How one antibody interface responds to replacement: a guided reading of a CRM domain surface

The site on this target poses a mixed chemical problem. Two helices offer a surface where acidic side chains stand beside greasy ones, basic side chains lie at the edges, and a neighboring strand exposes backbone that can still form hydrogen bonds. A binder has to cover the greasy parts, answer the charges with opposite ones, and avoid burying a polar group with no partner. The target is a CRM domain-containing protein from Thermofilaceae, and CRM domains are best known for binding RNA. The binder is an antibody Fv, made of a heavy and a light variable domain.

Target sequence: MRGGSRLRKLLRLPQGFITARTTSQTMSSSVFQRKDVPVVNVGKKGLDEGVIEEINNILESRGIVKVKLLKNFRETYGLSPEEVAVIISQRLGAEILGVRGFVIAFRKRRAA

Starting binder, heavy chain then light chain: VH: EVQLLESGGGLEQPGGSLRLSCVVSGFSIKTYGMNWVRQAPGKGLEWVAIIMHNANERYHADSVKGRFTISRDDSKNTLFLQMNNLRAEDTAVYYCTTLLGIVGGKITDFWGQGTLVTVSS VL: DIVMTQSPLSLPVSPGEPASISCRSTQSVLSNNFNLLDWYLQKPGQSPQLLIYLASKRASGVPDRFSGSGSGTYFTLKISRVEAEDFGVYYCVQKDVGQSTFGQGTKLEIK

Folding the sequences together gives this model.
């Protein structure tokens, strides 16, 4: 069920393209079943500085994190998990592993 | 109210240096990734550099790599662009801008008014 | 490197008429099923303002006459009925973590 990263296609490809070509069916689905992955809950206060720092600290220390959008977040903001995933990815430079329901999984992005 | 105010632009000779500043009010700069984007007179937009929430993650466009350095001072809520070895093609209005954020339950970003850099002999 | 190509570069239109602008990338902008493609409008004398993110989502305050569509390498911004405040230059932007690439712009101008 789990898989590895795929090497990027050749030519003019930097290391970032190898990351972008990771096969999602093998990596992202297994992360949601793992119970050893820390979970950060996001509630009514949204993506405040405290929440962003907590997510970042887990990414730096553990390399992987799940972010759960609580009901009161969803009711307050009306944002899709996909929208929130992009915001967090852009703010922290984190790789989105996927979305399942209202849980988003991230991995620490390899620096280029 | 969010405001981004650029300063430090001006006239410089090729090979010279300038330091741009972007003072931010209305939010804490360390909660957003920040960009510099430039626009040469009569031309389109060109991304220049980004500094992430983690200030050690910084990226620069190939056209400025090795000459420009993005940085920030969280205690002053200020973004910087150090511009060295200036060239005529660096002539542009320089904007500071945020990555996407959530304001009132809606997605948006913020842009400054820009500061003009002119590099001319 | 990715290149973003817009068409047309100039689009004269009368108020009340529809407008359509295309954006093509040399590489897919799709990342984990997200199209990392934004649209901006720069009105004369103003800073750029975000219109569309994730290819199809309207940003805060953007009226529903603006719509974005497309996936992968080809995207379209449509204005169902152009208003006076819509004139300016439209940019598509591919955004990747640590790098962004703008199209060359499409000037929407009064016919």
């Amino acid at each position: 069920m789990r898989g590895g990263s795929r090497l990027r296609k050749l030519l003019r490809l930097p290391q970032g393209f190898i990351t972008a070509r990771t096969t999602s069916q093998t990596m992202s689905s297994s992360v949601f079943q793992r119970k050893d992955v820390p979970v950060v809950n996001v509630g009514k206060k949204g993506l405040d500085e405290g929440v962003i720092e907590e997510i970042n600290n887990i990414l730096e220390s553990r390399g992987i994190v799940k972010v759960k959008l609580l009901k009161n977040f969803r009711e307050t903001y009306g944002l899709s998990p996909e929208e929130v995933a992009v915001i967090i990815s852009q703010r922290l430079g984190a790789e989105i592993l996927g979305v399942r329901g209202f849980v988003i999984a991230f991995r620490k992005r390899r620096a280029a | 109210e969010v405001q981004l105010l650029e300063s430090g632009g001006g006239l410089e000779q090729p090979g010279g240096s300038l330091r741009l500043s972007c003072v931010v009010s209305g939010f804490s700069i360390k909660t957003y990734g920040m960009n510099w984007v430039r626009q040469a007179p009569g031309k389109g937009l060109e991304w220049v550099a980004i500094i992430m929430h983690n200030a050690n993650e910084r990226y620069h466009a190939d056209s400025v790599k090795g000459r420009f350095t993005i940085s920030r001072d969280d205690s002053k809520n200020t973004l910087f662009l150090q511009m060295n070895n200036l060239r005529a093609e660096d002539t542009a209005v320089y904007y500071c801008t945020t990555l996407l954020g959530i304001v009132g339950g809606k997605i948006t970003d913020f842009w400054g008014q820009g500061t003009l850099v002119t590099v001319s002999s | 490197d990715i290149v973003m190509t817009q068409s047309p570069l100039s689009l004269p239109v009368s108020p009340g008429e529809p407008a359509s602008i295309s954006c093509r990338s040399t590489q897919s902008v799709l990342s984990n099923n997200f199209n990392l493609l934004d649209w901006y409008l720069q009105k004369p004398g103003q800073s750029p303002q975000l219109l569309i993110y994730l290819a199809s989502k309207r940003a805060s305050g953007v009226p529903d006459r603006f719509s974005g569509s497309g996936s992968g390498t080809y995207f379209t911004l449509k204005i169902s009925r152009v208003e006076a405040e819509d004139f300016g230059v439209y940019y598509c932007v591919q955004k990747d973590v640590g790098q962004s690439t703008f199209g060359q712009g499409t000037k929407l101008e009064i016919k």

Residues are counted sequentially along each chain, so these are not standard antibody numbers. Binder residues are marked heavy or light; all others named belong to the target. Every structure here is a computed model, and whether a replacement helps or hurts binding is likewise a computational prediction that no experiment has checked.

In the starting model, heavy K30 forms a salt bridge with the target's E49, and heavy I102 sits among L47, Y77, L79 and I87. Heavy L99 lies against Q90. On the light chain, F34 covers E82, V86 and I96, L36 touches V86, and N32 reaches the backbone of I96. Each round below changes one or two residues of the best design so far, called the reference.

Q: Round 1 makes the double replacement heavy S28T/L99N. Position 28 is in CDR-H1 and position 99 in CDR-H3. One small hydroxyl residue becomes another, and a greasy side chain becomes a polar amide. What happens?

A: The pair is predicted to bind far better, and both replacements enter the reference. Heavy S28 only grazes E49, and T28 makes no steady contact in its place. Heavy L99 rests against Q90; N99 still does, and its side chain adds a hydrogen bond to the Q90 backbone. Elsewhere, heavy K30 gains a salt bridge with E53, while heavy Y59 loses a hydrogen bond to R109. A likely reason is that an amide suits the polar surface at Q90 better than leucine does, but the two replacements are not tested apart.

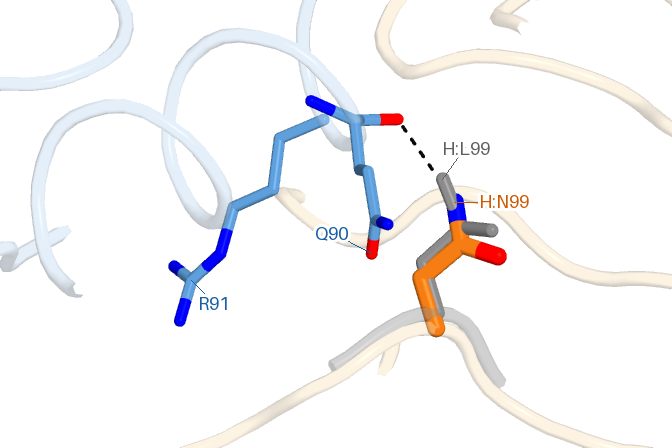
Heavy L99N beside the target's Q90 and R91, with the old side chain in gray, the new one in orange and the target's residues in blue. Only one of the repeated predictions is pictured each time, with dashes for its possible hydrogen bonds; only those that persist from model to model count as bonds in the text.

Q: Round 2 tries heavy G105P, also in CDR-H3. Glycine is the most flexible residue and proline among the most rigid. Does the loop care?

A: Hardly: the design is predicted to bind about as well as the reference, which stays unchanged. G105 lightly brushes Y77 and L79, and P105 does the same. With so little contact on either side of the change, a neutral result is unsurprising.

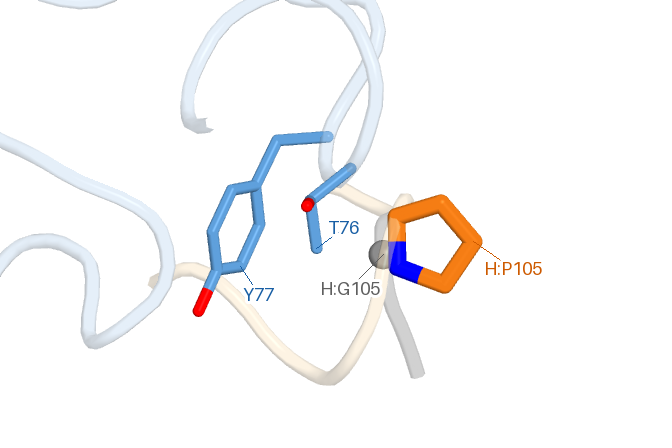
Heavy G105P near the target's T76 and Y77.

Q: Round 3 combines heavy K30R, in CDR-H1, with light N32R, in CDR-L1. The first swaps one positive charge for another; the second puts a long, charged side chain where a short amide was. Is that a gain or a loss?

A: The combination is computed to be favorable, and the reference now carries both. Heavy K30 pairs with E49 and E53, whereas R30 keeps only the salt bridge with E53. Light N32 hydrogen-bonds to the backbone of I96 and lies against that residue; R32 makes the same kinds of contact one residue along, at L97. Light F34 also picks up A85. Perhaps the longer arginine holds the strand's backbone more effectively, but the contacts cannot divide the credit between the two chains.

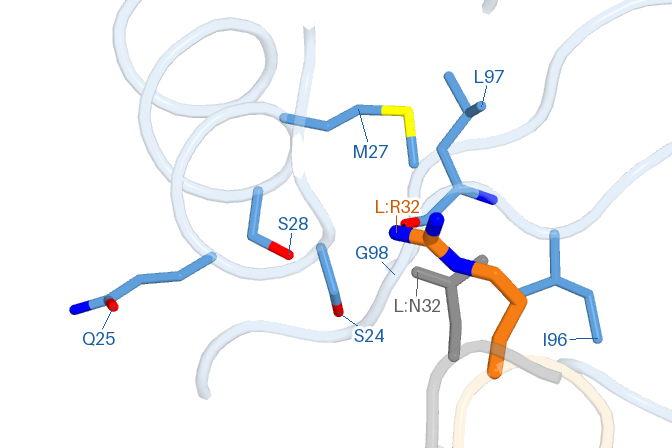
Light N32R near the target's S24, Q25, M27, S28, I96, L97 and G98.

Q: Round 4 makes light V97Y, in CDR-L3, trading a small greasy side chain for a large aromatic one. Does more surface mean a better binder?

A: Not here, since Y97 is predicted to bind about equally well and the reference keeps V97. The valine touches G93 and R109; the tyrosine stays on R109 but exchanges G93 for A94 and E95. Heavy E57 also gains a salt bridge with K108. These extra contacts bring no predicted benefit, and the model does not show why.

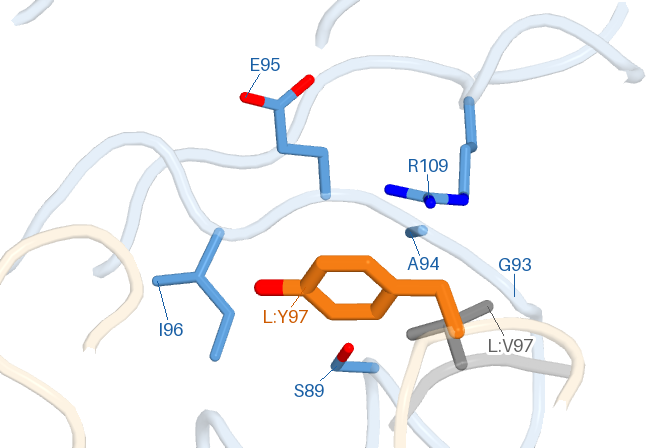
Light V97Y near the target's S89, G93, A94, E95, I96 and R109.

Q: Round 5 makes heavy M52T, in CDR-H2. A long, flexible, greasy side chain becomes a short one with a hydroxyl. How much does that matter?

A: A great deal: this replacement is computed to be strongly unfavorable, so M52 stays in the reference. M52 lies against G93, while T52 reaches nothing steadily. Heavy T28 loses its hydrogen bond and packing at E49, and heavy H53 loses its hydrogen bond to E53. Some contacts appear in exchange, with heavy T31 meeting I52 and R91 and heavy E57 pairing with R109, yet they do not rescue the prediction. The simplest inference is that threonine is too short and too polar to replace methionine's greasy reach.

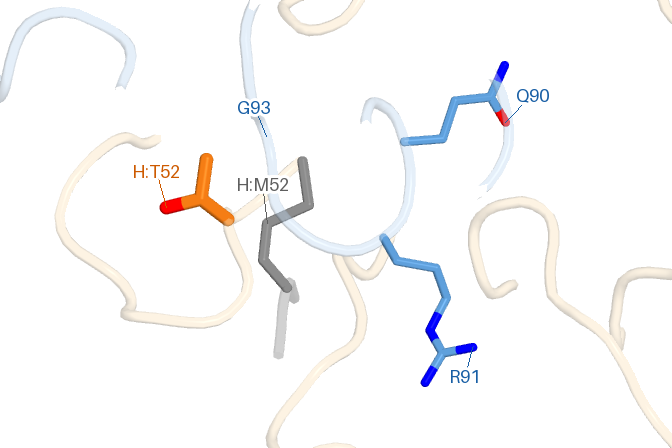
Heavy M52T near the target's Q90, R91 and G93.

Q: Round 6 joins two replacements, heavy M52T/L100P. Position 100 is in CDR-H3, where a greasy leucine gives way to a rigid proline. Can the second change make up for the first?

A: It does not, for the pair is predicted to bind far worse and the reference is untouched. T52 again lacks the contact with G93. L100 skims V86, I87, Q90 and R91, and P100 skims only I87. The binder also sits differently on the target, so contacts are hard to compare one by one. Because M52T alone is already computed to be far worse, this round says little about proline at position 100.

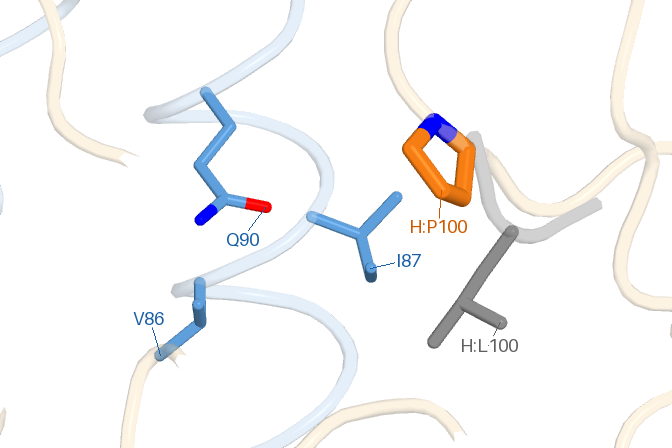
Heavy L100P near the target's V86, I87 and Q90.

Q: Round 7 turns to light F34L, in CDR-L1. Both side chains are greasy, but one is a flat ring and the other a branched chain. Is the ring needed?

A: Apparently not, because L34 is predicted to bind about as well as F34, and the reference keeps the phenylalanine. F34 touches E82, A85, V86 and I96, while L34 holds on to E82 alone. Heavy E57 gains a salt bridge with K108, which may offset part of the loss, though the contacts do not settle it.

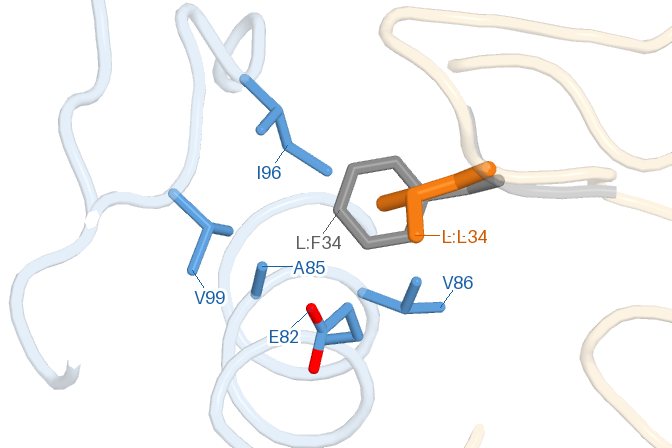
Light F34L near the target's E82, A85, V86, I96 and V99.

Q: Round 8 pairs heavy N54P, in CDR-H2, with light F34S. One replacement takes away an amide, the other exchanges a large ring for a tiny polar group. What follows?

A: The pair is predicted to bind worse, and neither is kept. Heavy N54 hydrogen-bonds to N56 and E60; P54 has no steady contact. Light S34 only grazes E82, E83 and V86. The binder shifts, and heavy H53 loses its hydrogen bond to E53 even as heavy L100 settles on I87. Serine probably covers too little of this partly greasy patch, but the lost asparagine may matter as much.

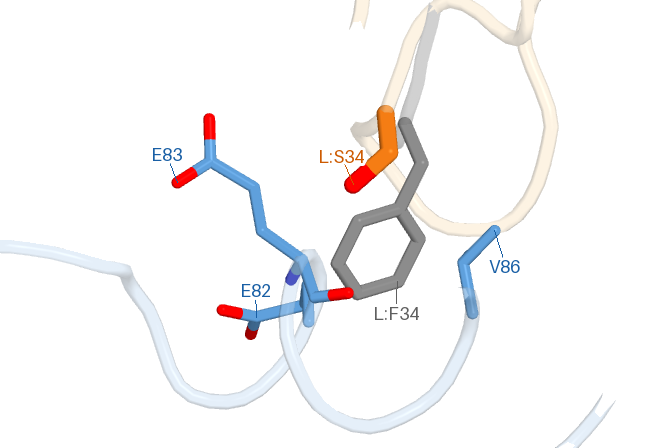
Light F34S near the target's E82, E83 and V86, with the old binder laid onto the new pose.

Q: Round 9 makes light F34V. Valine is greasy like phenylalanine and leucine, but more compact than either. Where does it fall?

A: V34 is predicted to bind better than F34, and it joins the reference. It lies against E82, E83 and V86, giving up A85 and I96. The binder shifts slightly, heavy L100 meets I87, and heavy I102 gains a backbone-to-backbone hydrogen bond with L47. Heavy E57 also moves away from the like charge of E60, although heavy N54 loses its hydrogen bond there and heavy N99 its packing on Q90. A compact greasy side chain may simply let the rest of the interface settle better.

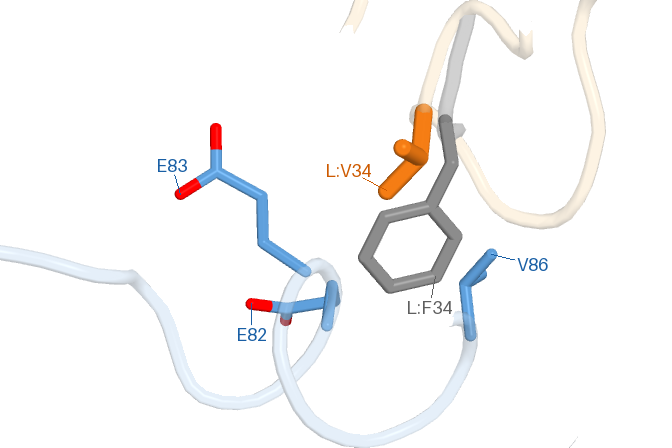
Light F34V near the target's E82, E83 and V86, with the old binder laid onto the new pose.

Q: Round 10 makes light R32W/V34L, both in CDR-L1. A charged side chain becomes a large aromatic one, and valine becomes leucine. Better or worse?

A: Worse, by prediction, so R32 and V34 remain. R32 hydrogen-bonds to the backbone of I96 and rests against it; W32 covers L97 and G98 without any hydrogen bond. L34 keeps only E82. Light K95 also loses its backbone hydrogen bond to Q90. The missing polar contact at the strand is a plausible cause, but the leucine could contribute.

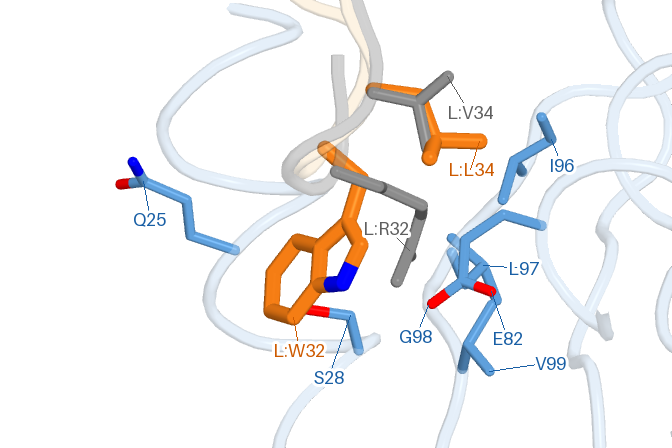
Light R32W/V34L near the target's Q25, S28, E82, I96, L97, G98 and V99, with the old binder laid onto the new pose.

Q: Round 11 combines heavy I102R, in CDR-H3, with light R32K. One puts a positive charge in place of a greasy side chain; the other keeps the charge but changes the group that bears it. How does the design fare?

A: This combination is computed to be unfavorable, and the reference stands. I102 touches L47, F73, Y77, L79 and I87, but R102 keeps only Y77. K32 still lies against I96 without the hydrogen bond to its backbone. A charged group is a poor match for so greasy a pocket, which probably accounts for some of the loss, while the share due to lysine is unknown.

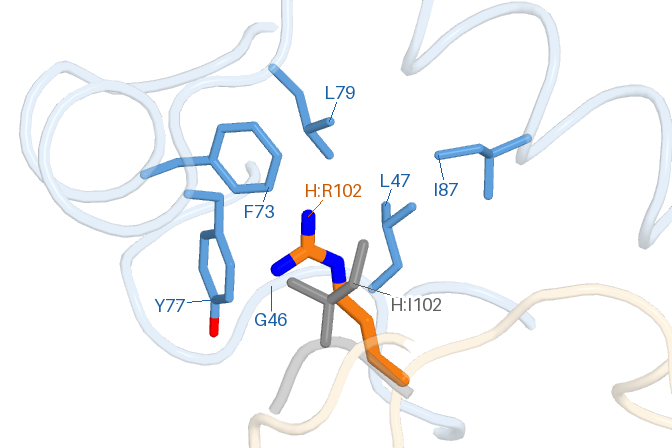
Heavy I102R near the target's G46, L47, F73, Y77, L79 and I87.

Q: Round 12 makes light V34I/L36G, both in CDR-L1. Valine grows by one carbon, and leucine loses its whole side chain. What is the net effect?

A: The net effect is a design predicted to bind worse, and both replacements are dropped. I34 still touches E82 and V86 but not E83, and G36 gives up leucine's contact with V86. Heavy I102 loses F73 and its hydrogen bond with L47. Losing greasy cover over V86 is the likelier fault, though isoleucine is not tested alone.

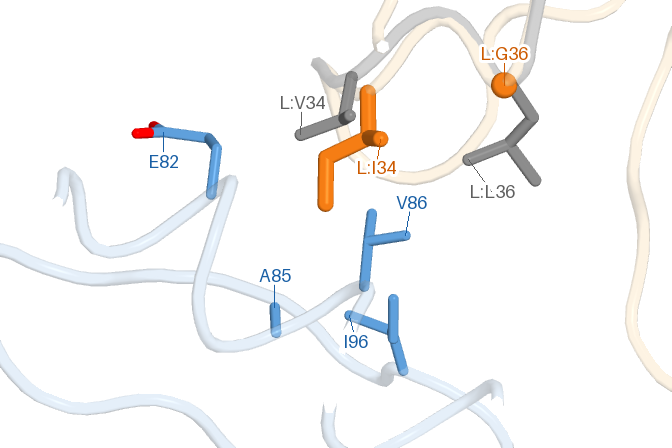
Light V34I/L36G near the target's E82, A85, V86 and I96, with the old binder laid onto the new pose.

Q: Round 13 brings in two acids, heavy T31D, in CDR-H1, and light V34E. How does this surface receive negative charge?

A: Badly: the pair is predicted to bind far worse, and the reference does not change. Heavy D31 comes close to E49 and light E34 close to E82, each facing a like charge. Heavy T31's contact with I52 and its backbone hydrogen bond to R91 also vanish. Repulsion between acids is the natural inference, with no way to say which one costs more.

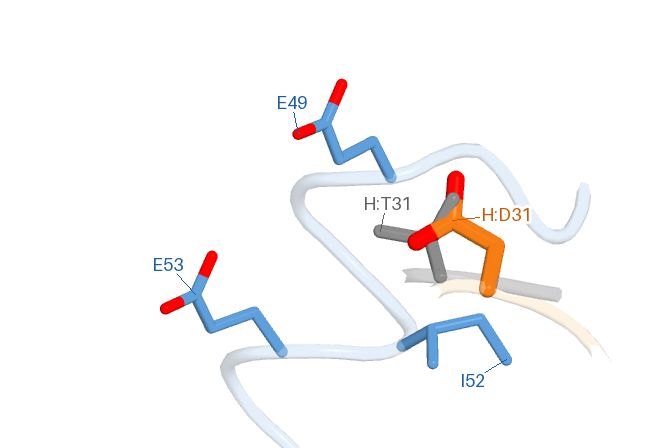
Heavy T31D near the target's E49, I52 and E53.

Q: Round 14 makes heavy H53N, in CDR-H2, replacing an aromatic ring with a smaller amide. Is the histidine essential?

A: It seems not, as N53 is predicted to bind about as well, and the reference retains H53. The histidine hydrogen-bonds to E53, touches E53, N56 and L92, and shares a backbone-to-backbone hydrogen bond with R91. The asparagine keeps only N56 and L92. The contacts suggest a loss that the prediction does not show, and nothing in the model explains the gap.

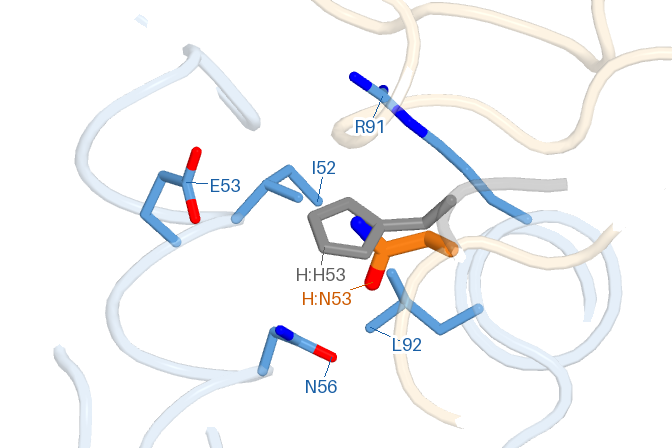
Heavy H53N near the target's I52, E53, N56, R91 and L92.

The best design overall is therefore the reference as it stands after round 9, carrying heavy S28T, K30R and L99N with light N32R and F34V. It is predicted to bind far better than the starting binder.

Final binder, heavy chain then light chain: VH: EVQLLESGGGLEQPGGSLRLSCVVSGFTIRTYGMNWVRQAPGKGLEWVAIIMHNANERYHADSVKGRFTISRDDSKNTLFLQMNNLRAEDTAVYYCTTNLGIVGGKITDFWGQGTLVTVSS VL: DIVMTQSPLSLPVSPGEPASISCRSTQSVLSRNVNLLDWYLQKPGQSPQLLIYLASKRASGVPDRFSGSGSGTYFTLKISRVEAEDFGVYYCVQKDVGQSTFGQGTKLEIK

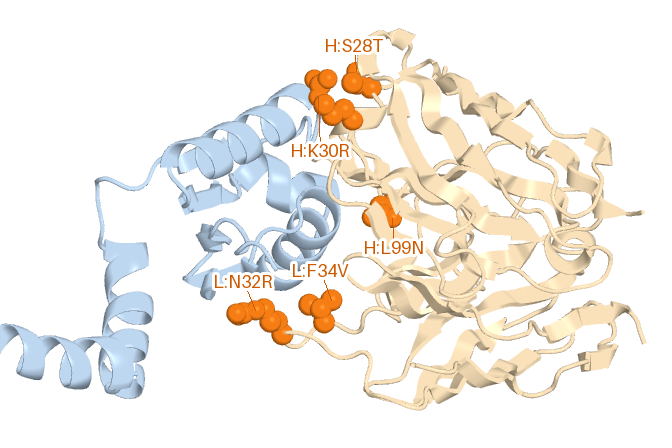
The whole final complex, with the target in pale blue, the binder in pale orange, and the side chains that differ from the start as orange spheres.

What does this target want from a binder? The predictions favor a greasy core ringed by well-matched polar contacts. At heavy 52 they clearly favor a long greasy side chain, since threonine alone is costly. Heavy 102 appears to want isoleucine or something similar among L47, F73, Y77, L79 and I87, and a charge there looks unwise, though it is tried only alongside another change. At light 34, compact valine is preferred over phenylalanine, and leucine merely equals phenylalanine; serine, isoleucine and glutamate all appear in weaker designs, but never alone. Light 36 probably needs its greasy leucine over V86.

Around that core, heavy 30 suits a positive charge facing E53, and light 32 seems to suit arginine, which reaches the strand's backbone. Asparagine at heavy 99 is promising beside Q90, with its credit shared with T28. Heavy 53, heavy 105 and light 97 tolerate the replacements tried. Above all, the predictions advise against placing acids near E49 and E82, and against giving up greasy contact for a short or polar side chain.